# Mutating a minibinder against a dioxygenase subunit

The target is 3-phenylpropionate/cinnamic acid dioxygenase subunit beta from Actinomycetes.

Target sequence: MTTAMAKRGAPVDMATWFSVNRFLTEEARLLDNREYEKWVELFTEDVHYFIPSRKVRMISAKPGDRDLEHELSSDGRPWVMSENIHELRLRVARVNSARQLWCENPPARNRHLVTNVETYHTEVAEELSVRSSFAVLHARFDSQGTTFIGERQDVLRRAGDTYKIAYRKVVLDSTVIWAGAISTFF

Starting binder sequence: SLLESMKPEIRESFKAVYAAMGEEEVKKMSPGEQERIKRRAREILRLHKKDVLVNARQFLERNVPSEKEREEIFRELKITATETLNEYLAKLN

Computed backbone of the complex, before any changes:
């Protein structure tokens, strides 16, 4: 069982790489169309969906670059999300139920741009290691919106003619106030 | 009336969120995992109440011209949401 990003093996062939790109494209379309119940079905029952907190390591005696690790939020709390399939379903139900409840406000527009897809074999024949970059825009008609930039480190498990997500680690490239991020699916 | 139609929808929305926990599947888990899922469910239900009340205020602003009437309706919806939240929190104890 993989609880973290599986070690990268050899790159996959072109046909496999393309099939992974198709899967990620279809996932992005589900999210952009707010089809969250279908989206959550893309995950395995044993999935681990993880967004680590960011930490800034400061070495005051050294003038060089700094490694970023987990960091506390602006209010002093670490921002982290670690979910199994049941917790994902709860978050989907919350977002769907609130959105559908007599709200006449136009829904926020979402755009998931997924690119820089790298796909590798792993030690588990039916699982692939997939790295991708993303930009996720949330925009309302009355605002410029918010853009989340980062990368995803996935393990995709073969499921018939398609895939399911068995592991997803989302690394956000900026310090983000969690109120917006907790309502966003990556 | 508007108030009478909105109250049942609040209750149904909390029911839907609670149902997503998968109570029958959770009962088969270890005591530690059950408590983890219940703790998350309590957190999500509290966030849902906040979402419900934000949406209610926006809906009332768009559909009810009288500020006095909006305030009266919102007060009742807040009571309903709070009572419904507490009902489901009690089920998770």
């Amino acid at each position: 069982m993989t609880t973290a990003m599986a070690k990268r093996g050899a790159p996959v062939d072109m046909a496999t790489w393309f099939s992974v790109n198709r899967f990620l494209t279809e996932e992005a379309r589900l999210l952009d169309n707010r089809e969250y119940e279908k989206w959550v079905e893309l995950f395995t029952e044993d999935v681990h969906y993880f967004i680590p907190s960011r930490k800034v390591r400061m070495i005051s005696a050294k003038p060089g670059d700094r490694d970023l690790e987990h960091e506390l939020s602006s209010d002093g709390r670490p921002w982290v999300m670690s979910e199994n399939i049941h917790e994902l379903r709860l978050r989907v139900a919350r977002v769907n139920s609130a959105r559908q409840l007599w709200c006449e406000n136009p829904p926020a527009r979402n755009r998931h741009l997924v690119t820089n897809v790298e796909t590798y074999h792993t030690e588990v024949a039916e699982e692939l290691s997939v790295r991708s970059s993303f930009a996720v825009l949330h925009a309302r008609f009355d605002s410029q919106g918010t853009t989340f930039i980062g990368e995803r480190q996935d393990v995709l498990r073969r499921a018939g003619d398609t895939y399911k997500i068995a592991y997803r680690k989302v690394v956000l490239d900026s310090t983000v106030i969690w109120a917006g991020a907790i309502s966003t699916f990556f | 009336s508007l108030l009478e139609s909105m109250k049942p929808e609040i209750r149904e929305s909390f029911k839907a969120v609670y149902a997503a926990m998968g109570e029958e599947e959770v009962k088969k888990m270890s005591p530690g995992e059950q408590e983890r899922i219940k703790r998350r469910a309590r957190e999500i239900l509290r966030l849902h109440k906040k979402d419900v009340l934000v949406n209610a205020r926006q809906f009332l602003e768009r559909n009810v011209p009288s500020e006095k009437e909006r305030e009266e309706i919102f007060r009742e919806l807040k009571i309903t949401a709070t009572e419904t939240l507490n009902e489901y929190l009690a089920k998770l104890n």

All structures and effects on binding here are a prediction model's presumably reasonable guesses, not measurements.

## 1. What does Glu25Leu + Leu47Ile do to the binder?

Predicted affinity falls sharply. In the starting design, Glu25 on helix 2 rests against the target's His86, and Leu47 on helix 3 against its Arg94. The mutations remove a charge and move a side-chain branch nearer the backbone, which helices generally dislike. The candidate cannot be placed reliably on the target, so the cause stays open.

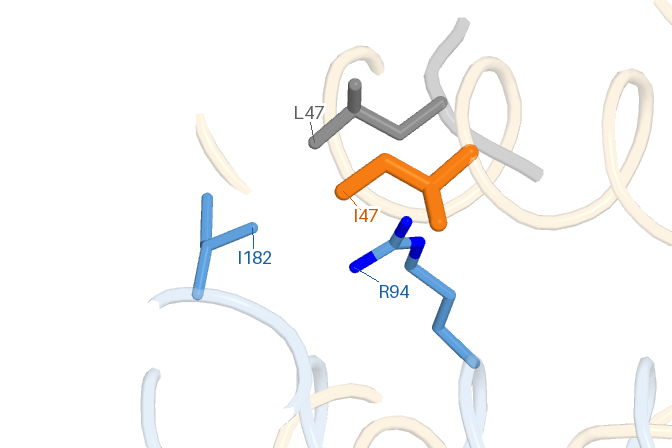
Leu47Ile overlaid on the earlier pose, with the old side chain gray, the new one orange, and target Arg94 and Ile182 blue. The close-ups each come from a single predicted structure, whose polar contacts are dashed; the discussion ignores those that don't recur across predictions.

## 2. How does the starting design take Ile37Lys + Phe59Ala?

The pair is predicted to be very damaging. On binder helix 3, Ile37 originally touches target His86, and Phe59 lies against Trp102 in a target loop. No dependable complex emerges, but charging one hydrophobic side chain and truncating another plausibly weakens both patches.

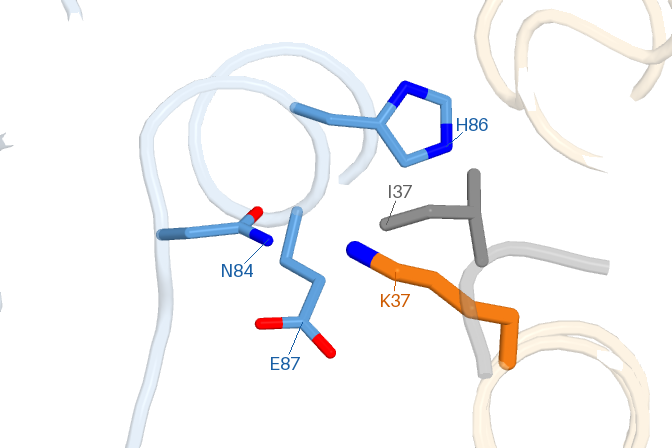
Ile37Lys beside target Asn84, His86 and Glu87.

## 3. What follows from Ala20Met + Arg36Glu?

Predicted affinity is far lower than at the start, and the binding mode is uncertain. The binder's Arg36 normally forms a salt bridge with target Glu87 and a hydrogen bond to the backbone of target Ser82, so glutamate would set acid against acid. Methionine also adds bulk on helix 1, where Ala20 meets target Leu90.

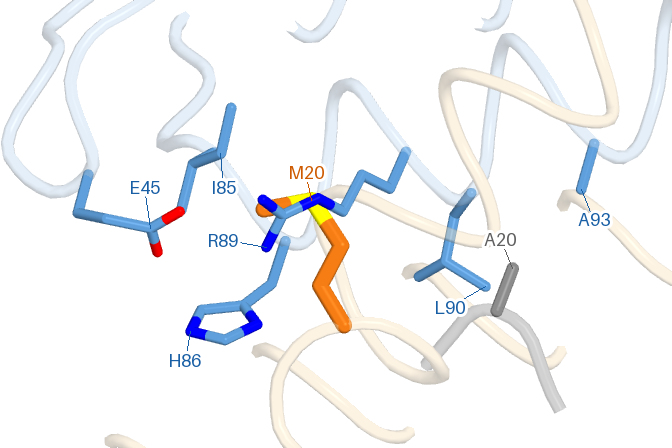
Ala20Met on the earlier pose, with target residues including His86, Arg89, Leu90 and Ala93.

## 4. And what about Ala16Leu + Arg36Gly?

This candidate is computed to be strongly unfavorable and finds no convincing placement. Glycine cannot supply the binder's salt bridge to target Glu87 and may loosen helix 3. Leucine enlarges a helix 1 position that only grazes target Ala93 and Ser97. Either mutation could be responsible, and neither is kept.

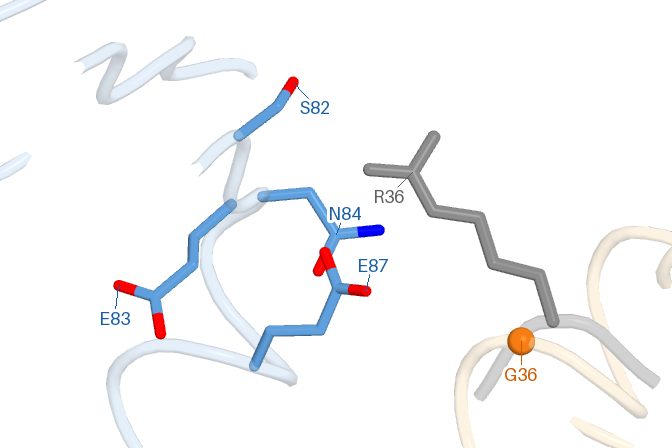
Arg36Gly on the earlier pose, near target Ser82, Glu83, Asn84 and Glu87.

## 5. Where does Glu9Lys + Arg62Phe lead?

Predicted affinity falls far below that of the start. Binder residue 9 gives up its hydrogen bond and packing with target Trp102 to touch Leu101, while binder residue 62 leaves target Glu104 for Pro106 and Phe141. The whole binder shifts, gaining contacts with target Arg94 and Ser97 but losing those of its Ile10 with Trp102 and its Arg36 with Ser82. The new contacts apparently do not repay the old.

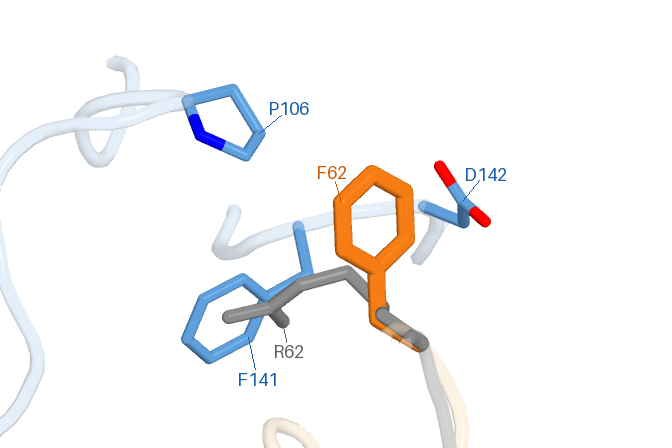
Arg62Phe with target Pro106, Phe141 and Asp142, the old binder overlaid on the new pose.

## 6. What comes of His48Phe + Phe59Tyr?

Together they are predicted to be highly damaging, so the starting design stands. The binder's His48 lies on target Ser97 and Ala98, and its Phe59 on target Trp102. The first ring becomes less polar and the second gains a hydroxyl. Without a trustworthy model of the complex, contacts cannot explain why such modest changes cost so much.

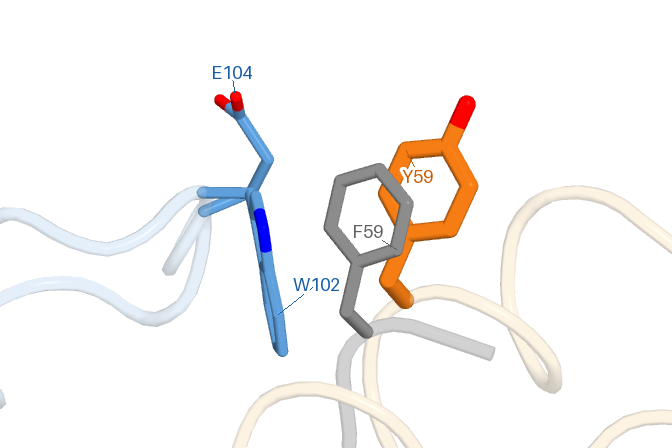
Phe59Tyr on the earlier pose, beside target Trp102 and Glu104.

## 7. How does Arg40Val + Phe59Asp fare?

Predicted affinity is lower, and the pair is dropped. Valine on helix 3 still touches target Glu87 and removes a positive charge near target Arg91, but forfeits the salt bridge to target Glu83. The binder's Asp59 still meets target Trp102, though it offers less surface and may be repelled by the target's nearby Glu104.

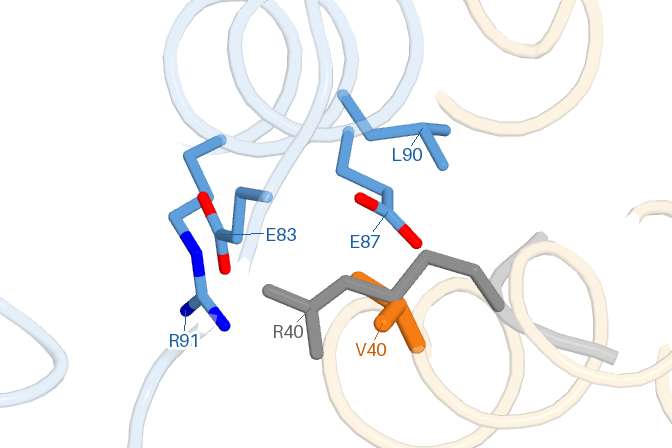
Arg40Val among target Glu83, Glu87, Leu90 and Arg91.

## 8. What happens with Ile10Val + Ala41Leu?

The result is computed to be very unfavorable against the start. Valine shortens the binder's Ile10, which leans on target Trp102, while leucine enlarges its Ala41, which just brushes target Leu90. A gap at one site or crowding at the other is conceivable, but the modelled complex is too uncertain to tell.

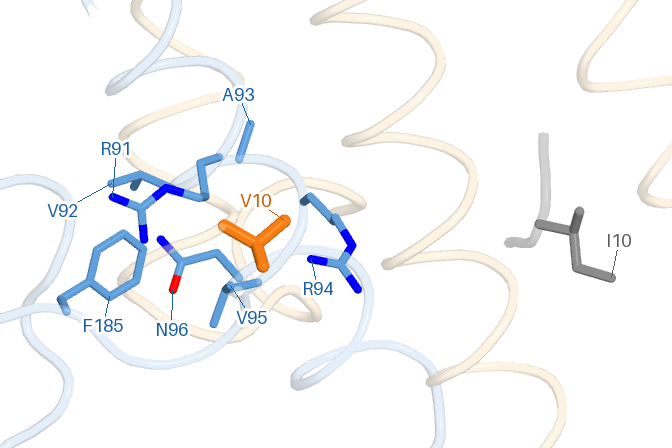
Ile10Val on the earlier pose, with target Arg91 through Asn96 and Phe185.

## 9. What is the effect of Asn55Ser + Phe59Lys?

Predicted affinity rises, making this the best design so far. On helix 3, residue 55 trades a hydrogen bond to the backbone of target Ala98 for contact with target Trp102. The binder's Lys59 keeps touching that tryptophan and adds a salt bridge to target Glu104. Lysine seems suited here because its hydrocarbon stem can cover a ring while its tip reaches an acid, although Ser55 may share the credit.

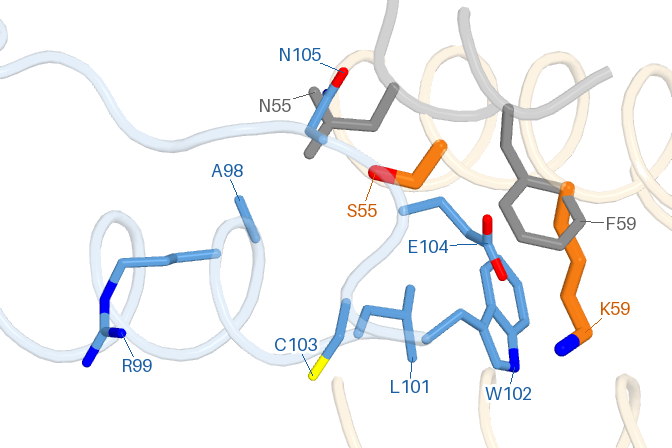
Asn55Ser + Phe59Lys with target residues including Ala98, Trp102, Glu104 and Asn105.

## 10. What does adding Ala20Gln + Ala56Ile do?

Predicted affinity falls steeply from candidate 9. The binder's Gln20 presses on target Arg89 and Ala93, which alanine only skims, and its Ile56 keeps the contact with target Trp102. Elsewhere, binder Ala41 loses target Leu90, while contacts form with target Ser97 and Ile182. The larger side chains may disturb the fit, but the contacts give no clear cause.

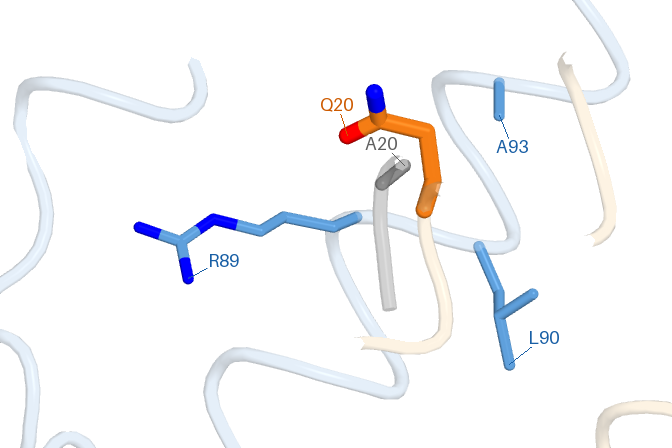
Ala20Gln beside target Arg89, Leu90 and Ala93.

## 11. How does Glu9Phe alone change candidate 9?

It is predicted to be advantageous and is carried forward. Phenylalanine on helix 1 loses glutamate's hydrogen bond to target Trp102 but lies against both that residue and Cys103. The binder's Ile37, Arg40 and Ile44 also gain packing. As the only mutation, it earns the credit, suggesting that this loop rewards nonpolar cover more than that hydrogen bond.

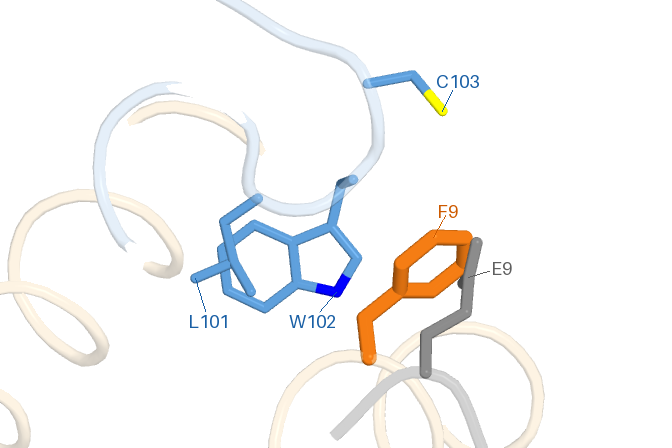
Glu9Phe with target Leu101, Trp102 and Cys103.

## 12. What results from Met6Leu + Asp51Glu?

Predicted affinity is much lower than for candidate 11, and no reliable complex is found. Before mutation, the binder's Met6 touches target Trp102, while its Asp51 pairs with target Arg94 and rests on Ala98. Both replacements preserve chemical class, so side-chain shape or reach may matter at one or both sites.

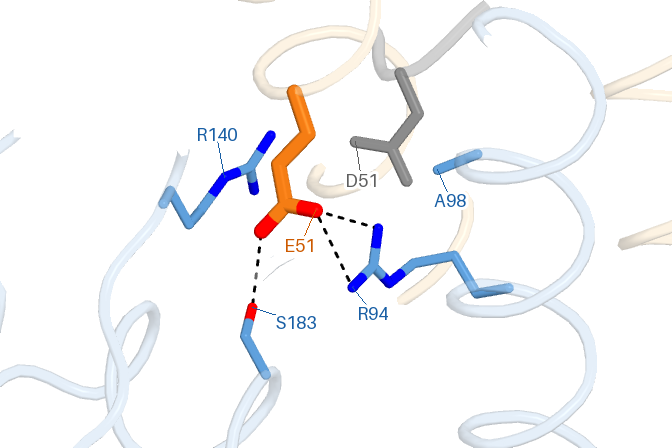
Asp51Glu with target Arg94, Ala98, Arg140 and Ser183.

## 13. Where does His48Phe + Lys50Gln take the design?

The pair is computed to be favorable and gives the new best design so far. The binder's Phe48 spans target Arg94, Ser97 and Ala98, where histidine in candidate 11 reaches only Ser97. Binder Arg62 also gains a hydrogen bond to the backbone of target Glu104. Residue 50 makes no lasting target contact in either form, so Phe48 is the likelier contributor, though it is not isolated. Its appearance in candidate 6 warns against judging a mutation from one pairing.

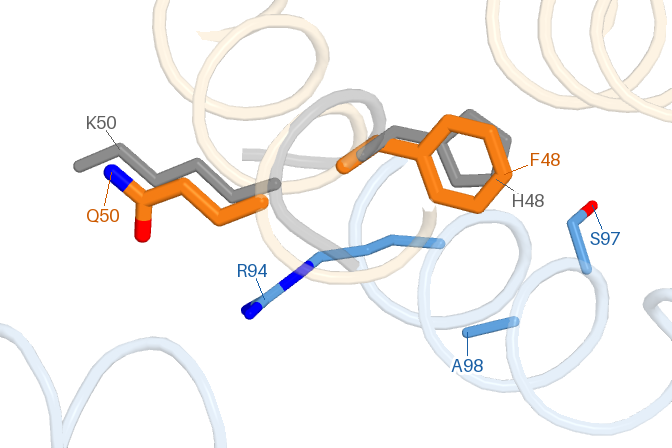
His48Phe + Lys50Gln with target Arg94, Ser97 and Ala98.

## 14. What does Ala20Glu + Glu33Arg bring?

It is predicted to be severely damaging relative to candidate 13, leaving the binder's placement unresolved. Binder Glu33 has no stable target partner, while Ala20 lightly touches the target helix around Arg89 and Leu90. Methionine, glutamine and glutamate at position 20 all accompany large predicted losses, hinting at limited room, though none is tested alone.

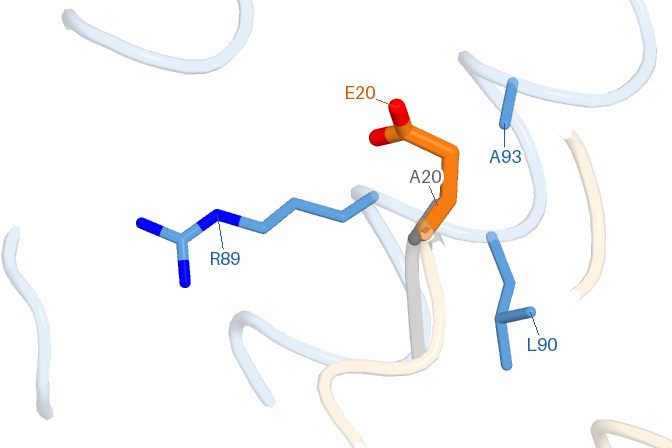
Ala20Glu on the earlier pose, near target Arg89, Leu90 and Ala93.

## 15. How does Tyr18Lys + Ile44Glu compare?

The pair is predicted to be tolerated, with about the same affinity, so candidate 13 stays. The binder's Glu44 still lies on target Leu90, Arg91 and Arg94, exchanging contact with Ile182 for a salt bridge to Arg94. Binder residue 18 has no persistent contact either way. Along helix 1, Phe9, Val17 and Ala20 gain contacts while Met6 and Met21 lose some, and these trades may cancel.

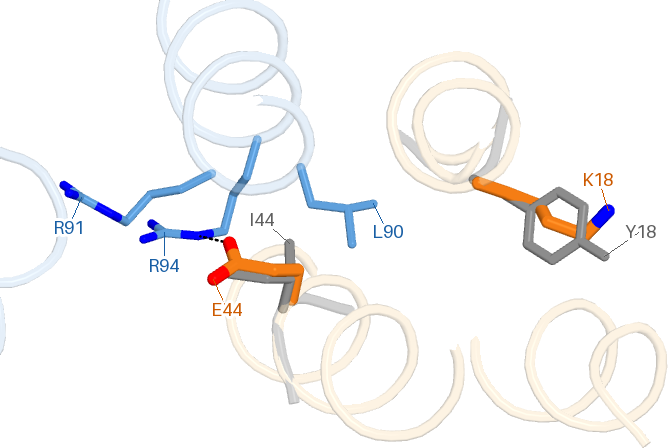
Tyr18Lys + Ile44Glu with target Leu90, Arg91 and Arg94, the old binder overlaid on the new pose.

## 16. What happens with Leu47Asn + Phe48Tyr?

Predicted affinity falls relative to candidate 13. The binder's Tyr48 keeps its ring contacts and adds a hydrogen bond to the backbone of target Ser97, but its Asn47 retains only target Arg94, losing Ile182. Binder Ser55 and Arg62 gain hydrogen bonds as Met6 and Met21 lose theirs. The added polar contacts perhaps cannot offset the lost hydrophobic packing.

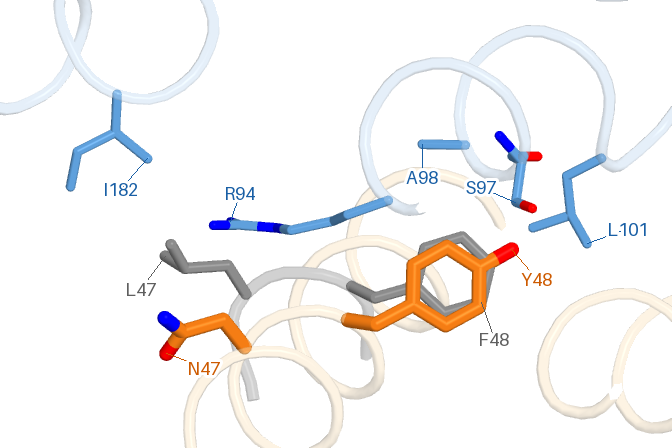
Leu47Asn + Phe48Tyr with target Arg94, Ser97, Ala98, Leu101 and Ile182.

## What does this target want from a binder?

The best design overall is candidate 13, carrying Glu9Phe + His48Phe + Lys50Gln + Asn55Ser + Phe59Lys. Its predicted affinity is far higher than at the start, and its interface is modelled with confidence.

Final binder sequence: SLLESMKPFIRESFKAVYAAMGEEEVKKMSPGEQERIKRRAREILRLFKQDVLVSARQKLERNVPSEKEREEIFRELKITATETLNEYLAKLN

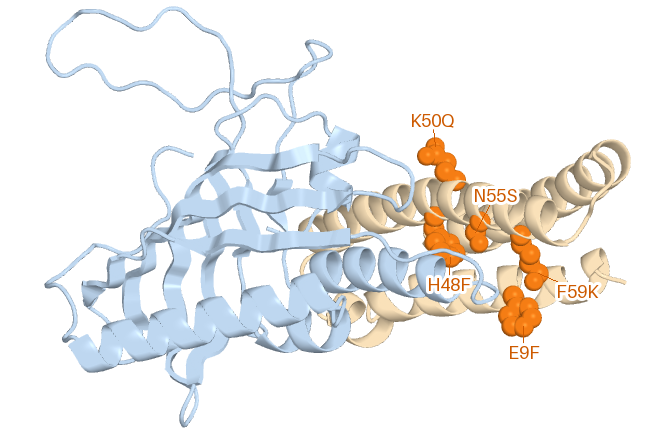
The final complex, with the target pale blue, the binder pale orange and the mutated side chains as orange spheres.

The predictions favor a largely nonpolar surround for target Trp102, supplied by the binder's Met6, Phe9, Ile10, Ala56 and the stem of Lys59. Along the target helix from Leu90 to Ala98, they favor hydrophobic side chains such as the binder's Leu47 and Phe48, although position 44 appears to accept glutamate.

They also favor matched charges: binder Arg36 and Arg40 opposite target Glu87 and Glu83, binder Asp51 opposite target Arg94, and binder Lys59 and Arg62 opposite target Glu104.

The predictions argue against enlarging the binder's Ala20, replacing its Arg36 or Leu47, or assuming that conservative swaps at the interface are harmless. These cautions all rest on paired mutations, so they remain inferences.